# Mutating a minibinder against a Dysgonomonas N-acetylglutamate synthase

The target was a GNAT-family N-acetylglutamate synthase from Dysgonomonas, possibly one domain of it.

Target sequence: MKVLKYNKTYKDQVLELLNLNTPEYFAPEERDDLIYYLNNFTDNYFVIEDEENTILLGCGGYNITDDLRTARISWDIIHPVAQRKGVGSLLTNYRLNEIIKISTVEIVSVRTSQLVYPFYERFGLELREVVPDFWAKGFDMYRLDCKVTDLRIKIK

Starting binder sequence: MRFSLSFDAFQGMSPRQMIRRLERFRERSGPDDPEFIRLLKELRDFLWDRNERRFLRLLFRLFFRLE

Predicted complex (target, then binder):
Amino acid sequence: MKVLKYNKTYKDQVLELLNLNTPEYFAPEERDDLIYYLNNFTDNYFVIEDEENTILLGCGGYNITDDLRTARISWDIIHPVAQRKGVGSLLTNYRLNEIIKISTVEIVSVRTSQLVYPFYERFGLELREVVPDFWAKGFDMYRLDCKVTDLRIKIK
Amino acid sequence: MRFSLSFDAFQGMSPRQMIRRLERFRERSGPDDPEFIRLLKELRDFLWDRNERRFLRLLFRLFFRLE
């Protein structure tokens, strides 16, 4: 498994990853949110293909805030057949290793859900805010962050 | 025309998410909270500058419908 840069030829496959995780992990309303993201914010967006390069196993990226001090983990979606097989951890470690090299970035943050937030806690991020029903009814936003110096990552 | 939101509350969000975030903020803060009022005005200006007419109508319906 290898982390690859996103390009527009992956767009339909990324949207299919969202579809496969809806409604269990995402609400139907979030499809337009992902389309908006993919049209505007993919400078640091990545995909993971299977060994035959026939399907995407996952995707996710990061975005730097306007003041350059925060890196936000963005739009992590893992194919159901690849969940709990280390794809999410591979992608997260890859991105955190890039982020720690950016001298202006002091904070890593993620907006996630009540279902997924424990995954990010393993990397040192801590829950700071809960916004009930933010993504859609029944899908809360859990915002986690930590200082770059407090991250628990595997250095490569 | 490149007016961008200059605060963390809206960075990285779609227009739908921005409006929803503001709804949730108002539910906790109340309609008279100065921070809510500031964010509402900033979001209105952002949507206006980008000609987001559908979302402007939604914003007004949600926050100004009893004017």
């Amino acid at each position: 498994m290898k982390v690859l840069k996103y390009n527009k030829t992956y767009k339909d496959q990324v949207l299919e990853l969202l579809n496969l995780n809806t409604p269990e992990y995402f609400a139907p309303e979030e499809r337009d949110d992902l389309i908006y993201y993919l049209n505007n914010f993919t400078d640091n967006y990545f995909v993971i293909e299977d060994e035959e390069n026939t399907i995407l196993l996952g995707c996710g990226g990061y975005n730097i805030t306007d003041d350059l001090r925060t890196a936000r983990i963005s739009w992590d979606i893992i194919h159901p057949v690849a969940q709990r097989k280390g794809v999410g951890s591979l992608l997260t470690n890859y991105r955190l290793n890039e982020i720690i090299k950016i001298s202006t970035v002091e904070i890593v943050s993620v907006r996630t859900s009540q279902l997924v937030y424990p995954f990010y806690e393993r990397f040192g991020l801590e829950l700071r805010e809960v916004v009930p029903d933010f993504w859609a009814k029944g899908f809360d936003m859990y915002r986690l962050d930590c200082k770059v110096t407090d991250l628990r990552i595997k250095i490569k | 025309m490149r007016f961008s939101l200059s605060f963390d509350a809206f960075q990285g969000m779609s227009p739908r998410q921005m409006i929803r975030r503001l709804e949730r903020f108002r539910e906790r803060s109340g309609p008279d909270d100065p921070e809510f009022i500031r964010l509402l005005k900033e979001l209105r200006d952002f949507l206006w500058d980008r000609n987001e007419r559908r979302f402007l109508r939604l914003l007004f319906r949600l926050f100004f419908r009893l004017e």

All structures, and all gains or losses of binding, were computed rather than measured.

## Design 1

Binder methionine 13 was mutated to phenylalanine and arginine 24 to tryptophan. Met13 had rested against target Arg111 and Phe134, and Arg24 against Val131. In this variant, the predicted interaction was strengthened, and it became the working design. Both positions kept their partners, and Phe13 added target Trp135. Broader aromatic packing may have helped, though neither mutation was tested alone.

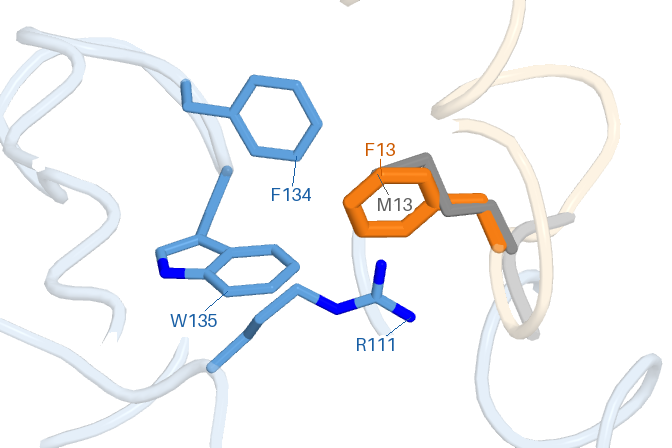
Methionine 13 to phenylalanine, with the old side chain gray, the new one orange, and target Arg111, Phe134 and Trp135 blue. The close-ups each come from a single predicted structure, whose polar contacts are dashed; the text follows the consensus of the predictions, so the two can differ.

## Design 2

Binder arginine 20 became glutamine and arginine 21 became tyrosine. Both had touched target Phe134; Arg20 also hydrogen-bonded to the Pro132 and Asp133 backbone, and Arg21 formed a salt bridge with Glu129. Predicted binding worsened, and the pair was dropped. Gln20 bonded to the Phe134 backbone instead, while Tyr21 hydrogen-bonded to Glu129. Losing positive charge beside acidic residues may have mattered.

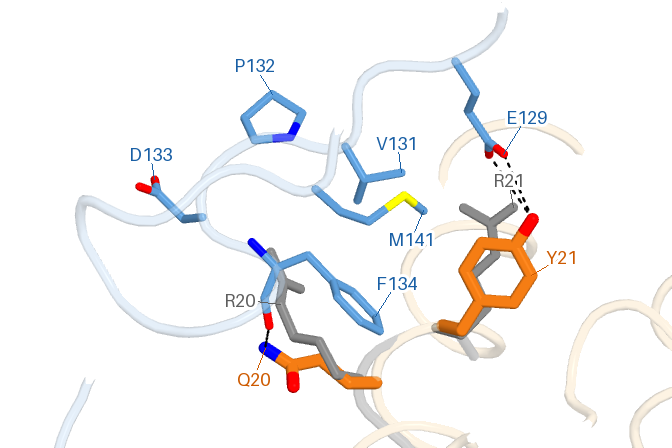
Arginine 20 to glutamine and arginine 21 to tyrosine, near target Glu129, Pro132, Asp133 and Phe134.

## Design 3

In the binder's loop, glutamine 11 became threonine and phenylalanine 13 became isoleucine. Gln11 had lain against target Thr65 and Asp66, with hydrogen bonds to Asp66, Arg72 and Arg111; Phe13 had met Arg111, Phe134 and Trp135. These mutations would probably compromise binding severely, and were discarded. The binder shifted, Thr11 met target Asn63, and Ile13 only grazed the surface. A short, branched side chain probably could not replace the ring.

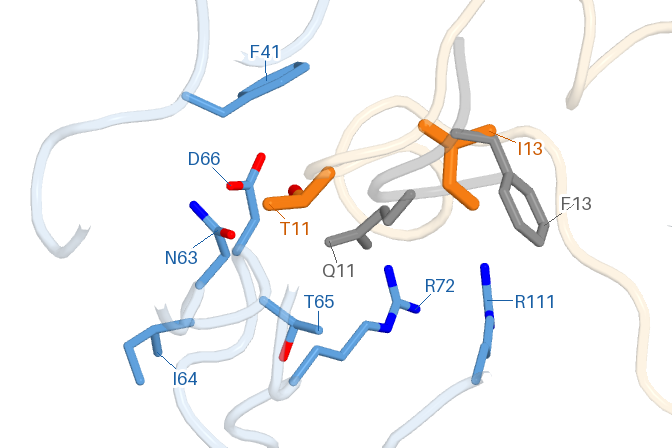
Glutamine 11 to threonine and phenylalanine 13 to isoleucine, near target Asn63, Arg72 and Arg111.

## Design 4

Binder alanine 9, which brushed target Arg111, became tyrosine, and arginine 16 became lysine. Arg16, in the first helix, had touched target Glu29, paired with Asp33 and hydrogen-bonded to the Trp135 backbone. The predicted direction was downward, so the working design stood. Tyr9 gained bonds to target Arg111 and Glu129. Lys16 kept the salt bridge but lost Trp135, suggesting that arginine's branched tip supplied more than charge.

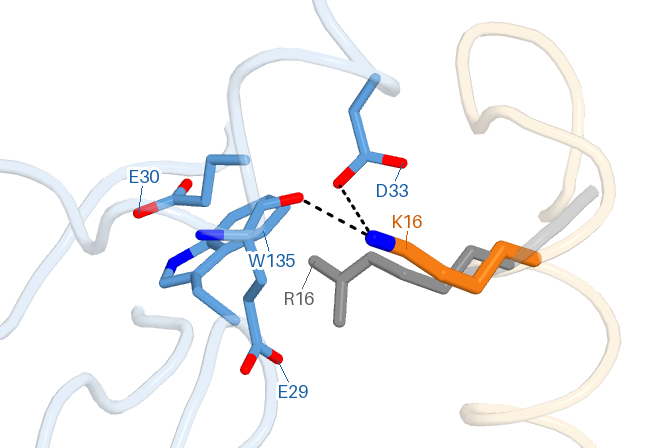
Arginine 16 to lysine, near target Glu29, Asp33 and Trp135.

## Design 5

Binder glutamine 11, beside target Thr65 and Asp66, became tyrosine, and proline 15, against target Tyr36, became valine. The modelled interaction was greatly weakened, and the variant was rejected. No reliable placement emerged. Crowding by tyrosine or loss of the rigid proline at the helix start could have been responsible.

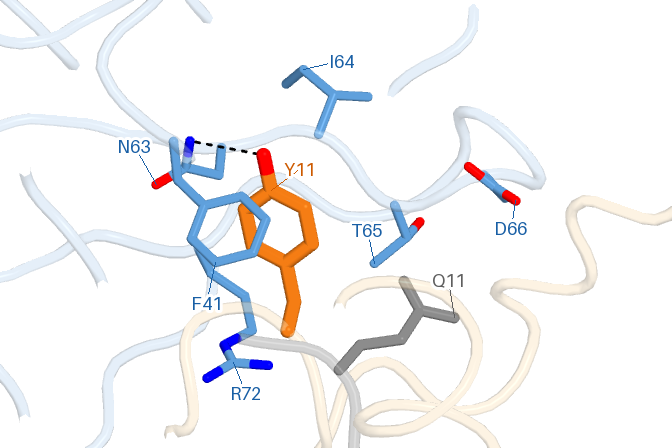
Glutamine 11 to tyrosine, near target Asn63, Thr65 and Asp66.

## Design 6

Binder arginines 16 and 20 both became serine. They had held target Asp33 and the backbone of the Pro132–Trp135 loop. Predicted binding worsened sharply, and neither mutation was kept. The bound arrangement was uncertain, but serine was probably too short to reach those partners.

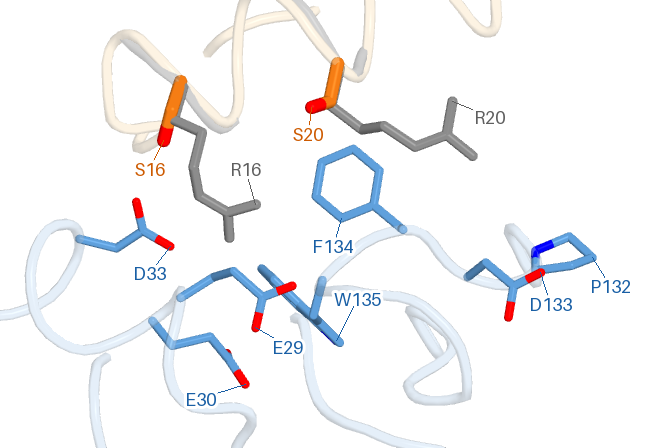
Arginines 16 and 20 to serine, laid onto the earlier design's pose, near target Asp33, Asp133 and Trp135.

## Design 7

Binder arginine 20, bonded to the target's Pro132 and Asp133 backbone, became lysine; arginine 21, paired with target Glu129, became glutamate. Binding would probably suffer badly, so the pair was set aside. The binder moved, Lys20 lost the backbone bonds, and Glu21 paired with target Arg111. Repulsion from Glu129 may have encouraged the shift.

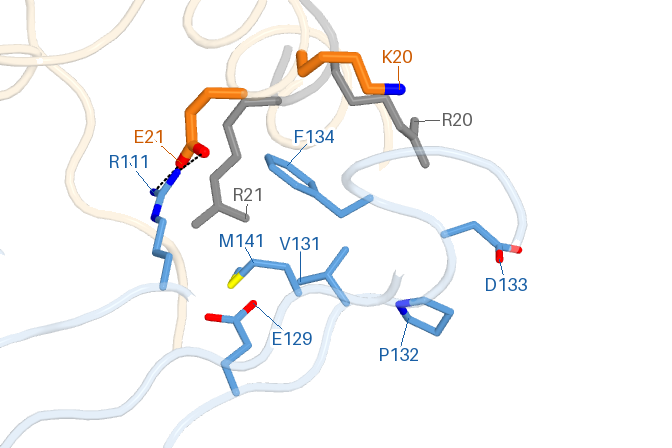
Arginine 20 to lysine and arginine 21 to glutamate, near target Arg111, Glu129 and Phe134.

## Design 8

Binder leucine 5, which had no lasting target contact, became phenylalanine, and arginine 21, beside target Glu129 and Phe134, became tyrosine. Predicted binding stayed about level, and the working design was retained. Phe5 also lacked lasting contacts. Tyr21 hydrogen-bonded to Glu129 and lay against target Val131, Phe134 and Met141, perhaps offsetting the lost salt bridge. This pointed toward Gln20 as the liability in design 2.

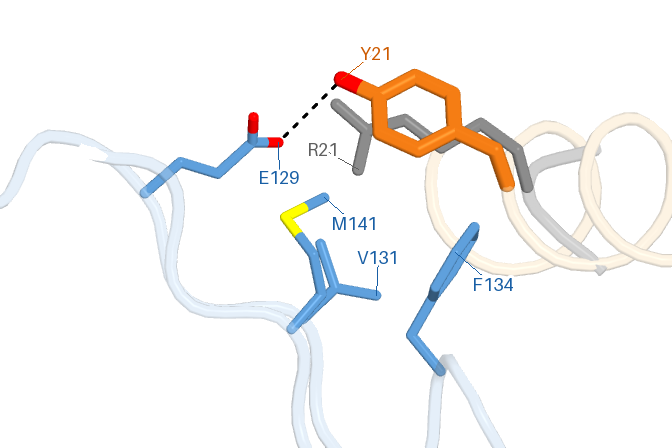
Arginine 21 to tyrosine, near target Glu129, Val131, Phe134 and Met141.

## Design 9

Binder arginine 16 became asparagine and arginine 20 became tryptophan, replacing the partners of target Asp33 and the Pro132–Trp135 backbone. The predicted interaction was much weaker, and the variant was abandoned. It could not be placed with confidence. Presumably neither side chain reproduced arginine's long, charged hydrogen-bond donor.

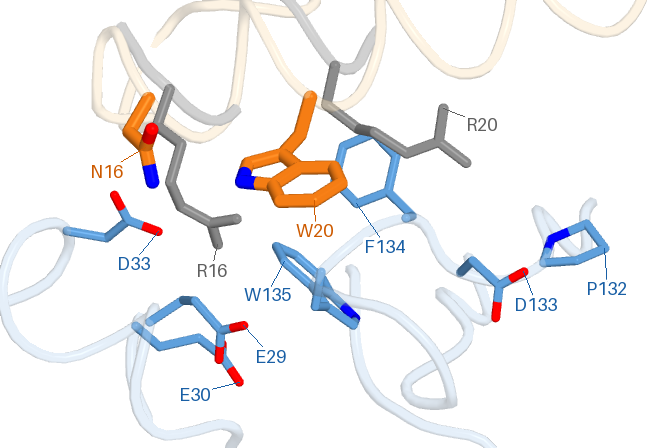
Arginine 16 to asparagine and arginine 20 to tryptophan, near target Asp33, Asp133 and Trp135.

## Design 10

Binder arginine 16 became glutamine and arginine 21 became aspartate. They had formed salt bridges with target Asp33 and Glu129, respectively. Modelled binding worsened greatly, leaving the working design unchanged. No dependable complex emerged, plausibly because both bridges were removed and an acid was introduced near Glu129.

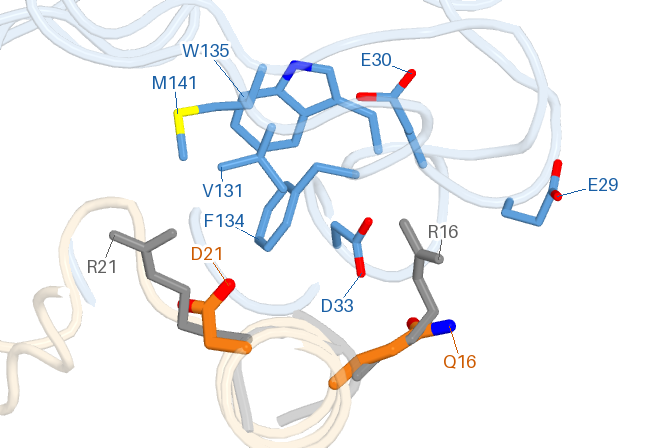
Arginine 16 to glutamine and arginine 21 to aspartate, laid onto the earlier design's pose, near target Asp33, Phe134 and Trp135.

## Design 11

Binder glutamine 17 became asparagine and arginine 20 became tyrosine. Gln17 had hydrogen-bonded to target Asp33 and touched Phe134 and Trp135; Arg20 had held the neighboring backbone. These mutations would probably impair binding heavily, and were not adopted. The binder's position was unresolved. The shorter amide may have missed Asp33, or tyrosine may have failed to hold the loop.

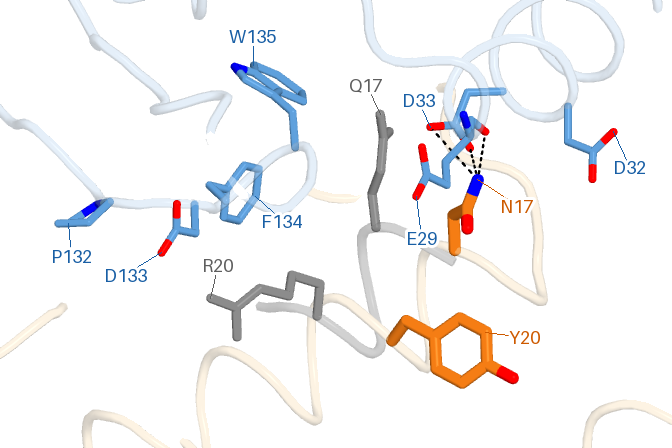
Glutamine 17 to asparagine and arginine 20 to tyrosine, near target Asp33, Asp133 and Phe134.

## Design 12

Binder glutamine 11, against target Thr65 and Asp66, became valine, and serine 29, with no persistent target contact, became tyrosine. Predicted binding moved upward, and this became the working design. Val11 nestled against target Asn63 and Thr65, while Tyr29 made no steady contact. Binder Asp8 gained contacts with target Thr65 and the Asp66 backbone, and Phe3 with Glu129. A compact residue 11 may have let the loop settle, but Tyr29 could have contributed indirectly.

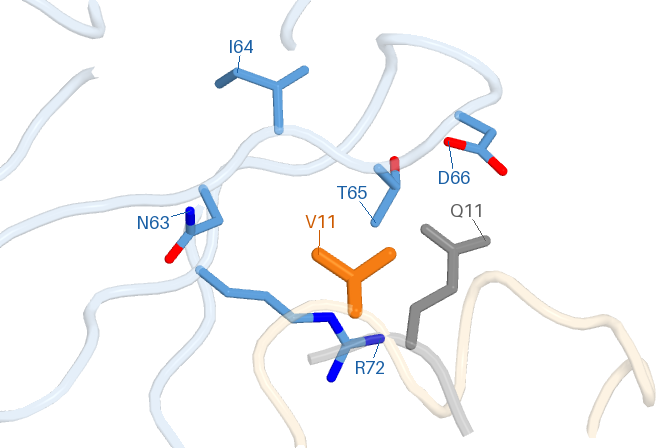
Glutamine 11 to valine, near target Asn63, Thr65 and Asp66.

## Design 13

Binder arginine 21, paired with target Glu129 but near the like-charged Arg143, became tyrosine; glutamate 52, a loop residue grazing target Tyr36, became proline. The predicted interaction was greatly weakened, and both were discarded. Tyr21 made the same contacts as in design 8, and Pro52 made none that lasted. The contacts did not explain the drop; proline may have strained the binder's fold.

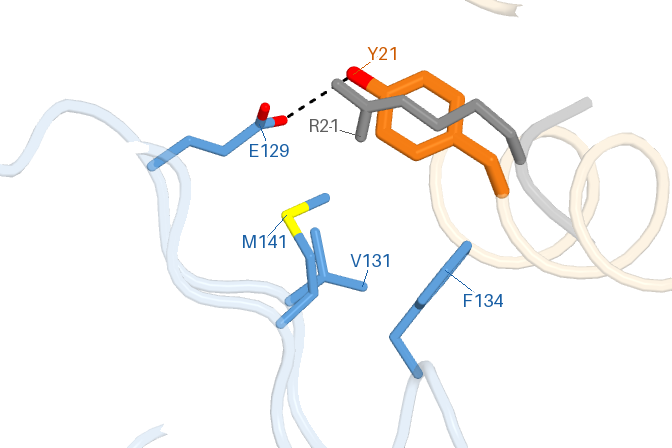
Arginine 21 to tyrosine, near target Glu129, Val131, Phe134 and Met141.

## Design 14

Binder glutamine 17, hydrogen-bonded to target Asp33, became glutamate. Predicted binding worsened, so glutamine stayed. Glu17 touched Asp33 and Trp135 but lost the hydrogen bond. Because the two side chains are similar in shape, the likely cause was replacing a donor with a negative charge beside another acid.

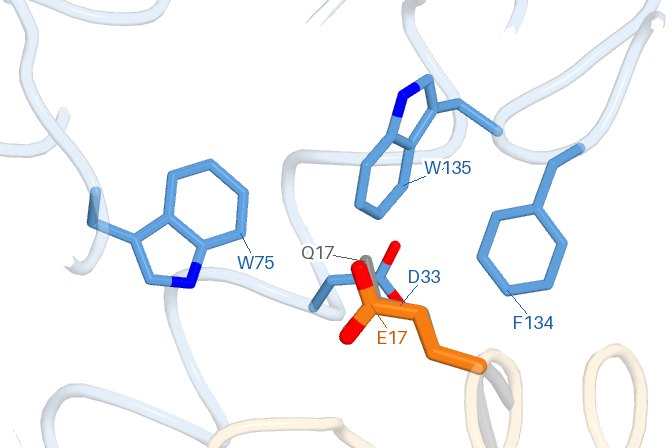
Glutamine 17 to glutamate, near target Asp33 and Trp135.

## Design 15

Binder serine 14, just before the first helix, became arginine. It had hydrogen-bonded to target Asp33 and touched Tyr36. This mutation would probably be very damaging to binding, and was rejected. No trustworthy placement was found. Despite its complementary charge, arginine was probably too large for the space.

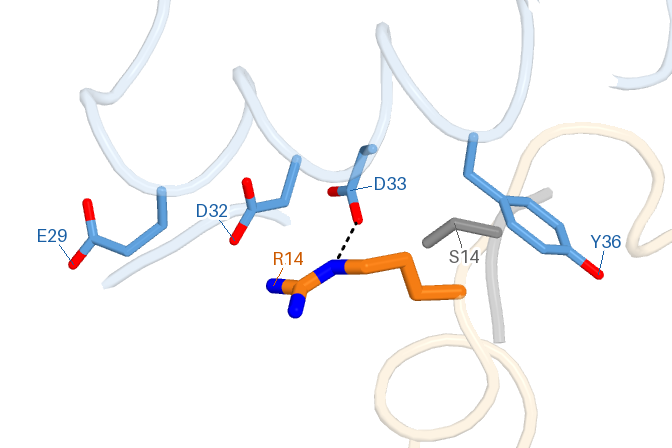
Serine 14 to arginine, near target Asp33 and Tyr36.

## Design 16

Binder arginine 16, which linked target Asp33 to the Trp135 backbone, became proline. Predicted binding fell steeply, and arginine was retained. Pro16 had no steady target contact, and a new bond from binder Arg50 to target Asn40 did not compensate. Losing the link was the likely cost, although proline might also have disturbed the helix.

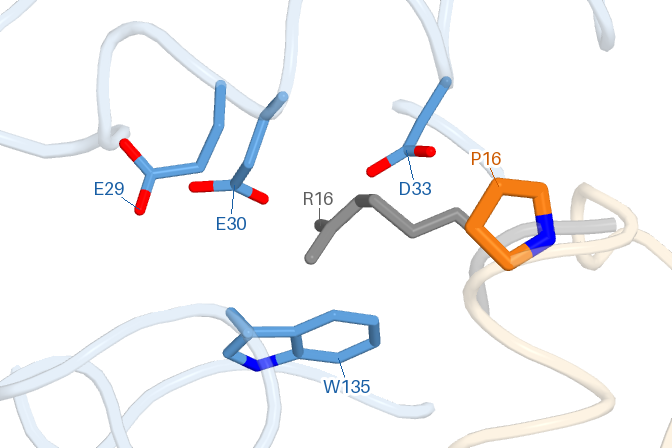
Arginine 16 to proline, near target Asp33 and Trp135.

## Design 17

Binder glycine 12, a loop residue only skimming target Tyr37, Phe41, Trp75 and Arg111, became proline. The predicted interaction was strengthened, and this became the working design. Pro12 sat against Tyr37, Phe41 and Asn63. Binder Val11 lost its packing but gained a backbone bond to target Arg72. Proline's ring probably filled space against the aromatic residues while stiffening the loop.

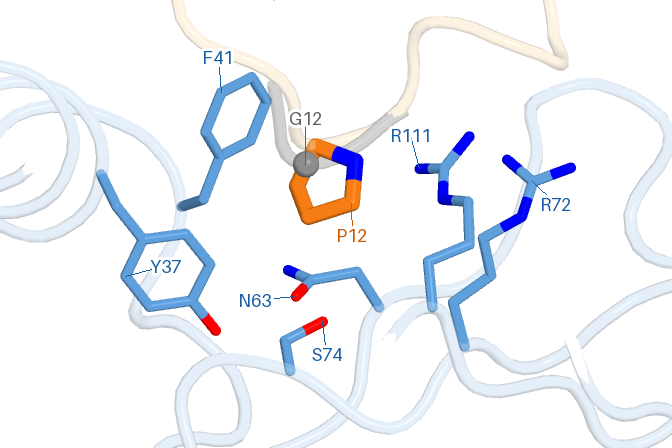
Glycine 12 to proline, near target Tyr37, Phe41 and Asn63.

## Design 18

Binder alanine 9, whose backbone bonded to target Arg111, became aspartate; arginine 44, in the second helix without lasting target contact, became lysine. Predicted binding held, and the working design was unchanged. Asp9 kept the backbone bond without forming a salt bridge, and Lys44 stayed unengaged. Neither side chain appeared to contribute much.

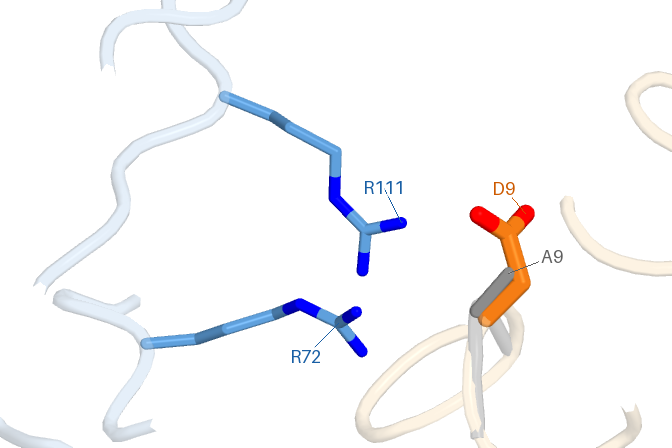
Alanine 9 to aspartate, near target Arg72 and Arg111.

## Design 19

Binder valine 11, whose backbone bonded to target Arg72 and Arg111, became glutamate; arginine 21, paired with target Glu129, became tyrosine. Binding would probably be compromised, so neither was kept. Glu11 preserved the backbone bonds but brought negative charge near target Asp66. Tyr21 hydrogen-bonded to Glu129 and touched Phe134 and Met141. Repulsion was a plausible cause, though the tyrosine could have shared responsibility.

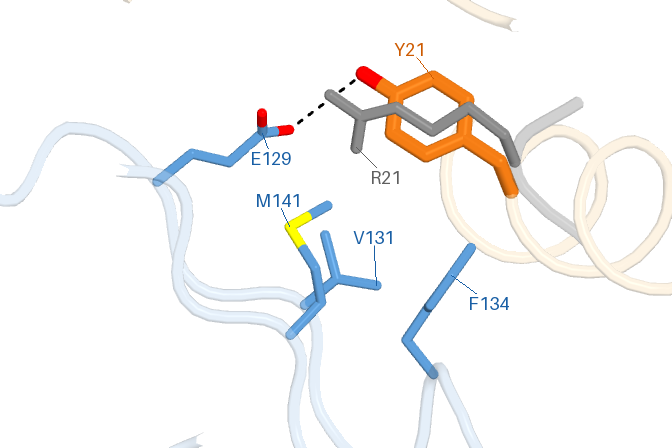
Arginine 21 to tyrosine, near target Glu129, Phe134 and Met141.

## The final design

Design 17 was the best overall, with a confidently modelled interface and far better predicted binding than the start. It carried glutamine 11 to valine, glycine 12 to proline, methionine 13 to phenylalanine, arginine 24 to tryptophan and serine 29 to tyrosine.

Final binder sequence: MRFSLSFDAFVPFSPRQMIRRLEWFRERYGPDDPEFIRLLKELRDFLWDRNERRFLRLLFRLFFRLE

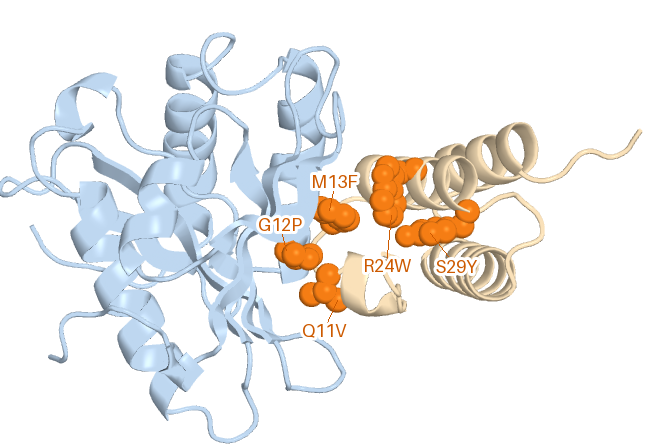
The final complex, with the target pale blue, the binder pale orange, and side chains that differ from the start as orange spheres.

## What the predictions favored

The binder's loop at positions 8–14 and its first helix carried most of the interface. In the loop, the predictions favored proline at 12 against target Tyr37 and Phe41. Valine at 11, with backbone bonds to target Arg72 and Arg111, and phenylalanine at 13, against Arg111, Phe134 and Trp135, also did well, though only paired mutations supported them.

Around target Asp33, the predictions favored a small serine at binder position 14, arginine at 16 and a neutral donor, glutamine, at 17. Further along the helix, they favored arginine at 20 for the target's Pro132 backbone and Phe134, arginine at 21 for Glu129, and tryptophan at 24 against Val131. Tyrosine at 21 was tolerated in one pairing but never accompanied a gain.

The predictions argued against bulk at binder position 14 and against acids at 11, 17 or 21, all near target acids. Every design that replaced Arg16 or Arg20 had weaker predicted binding, even with lysine, although most of those designs changed two residues at once.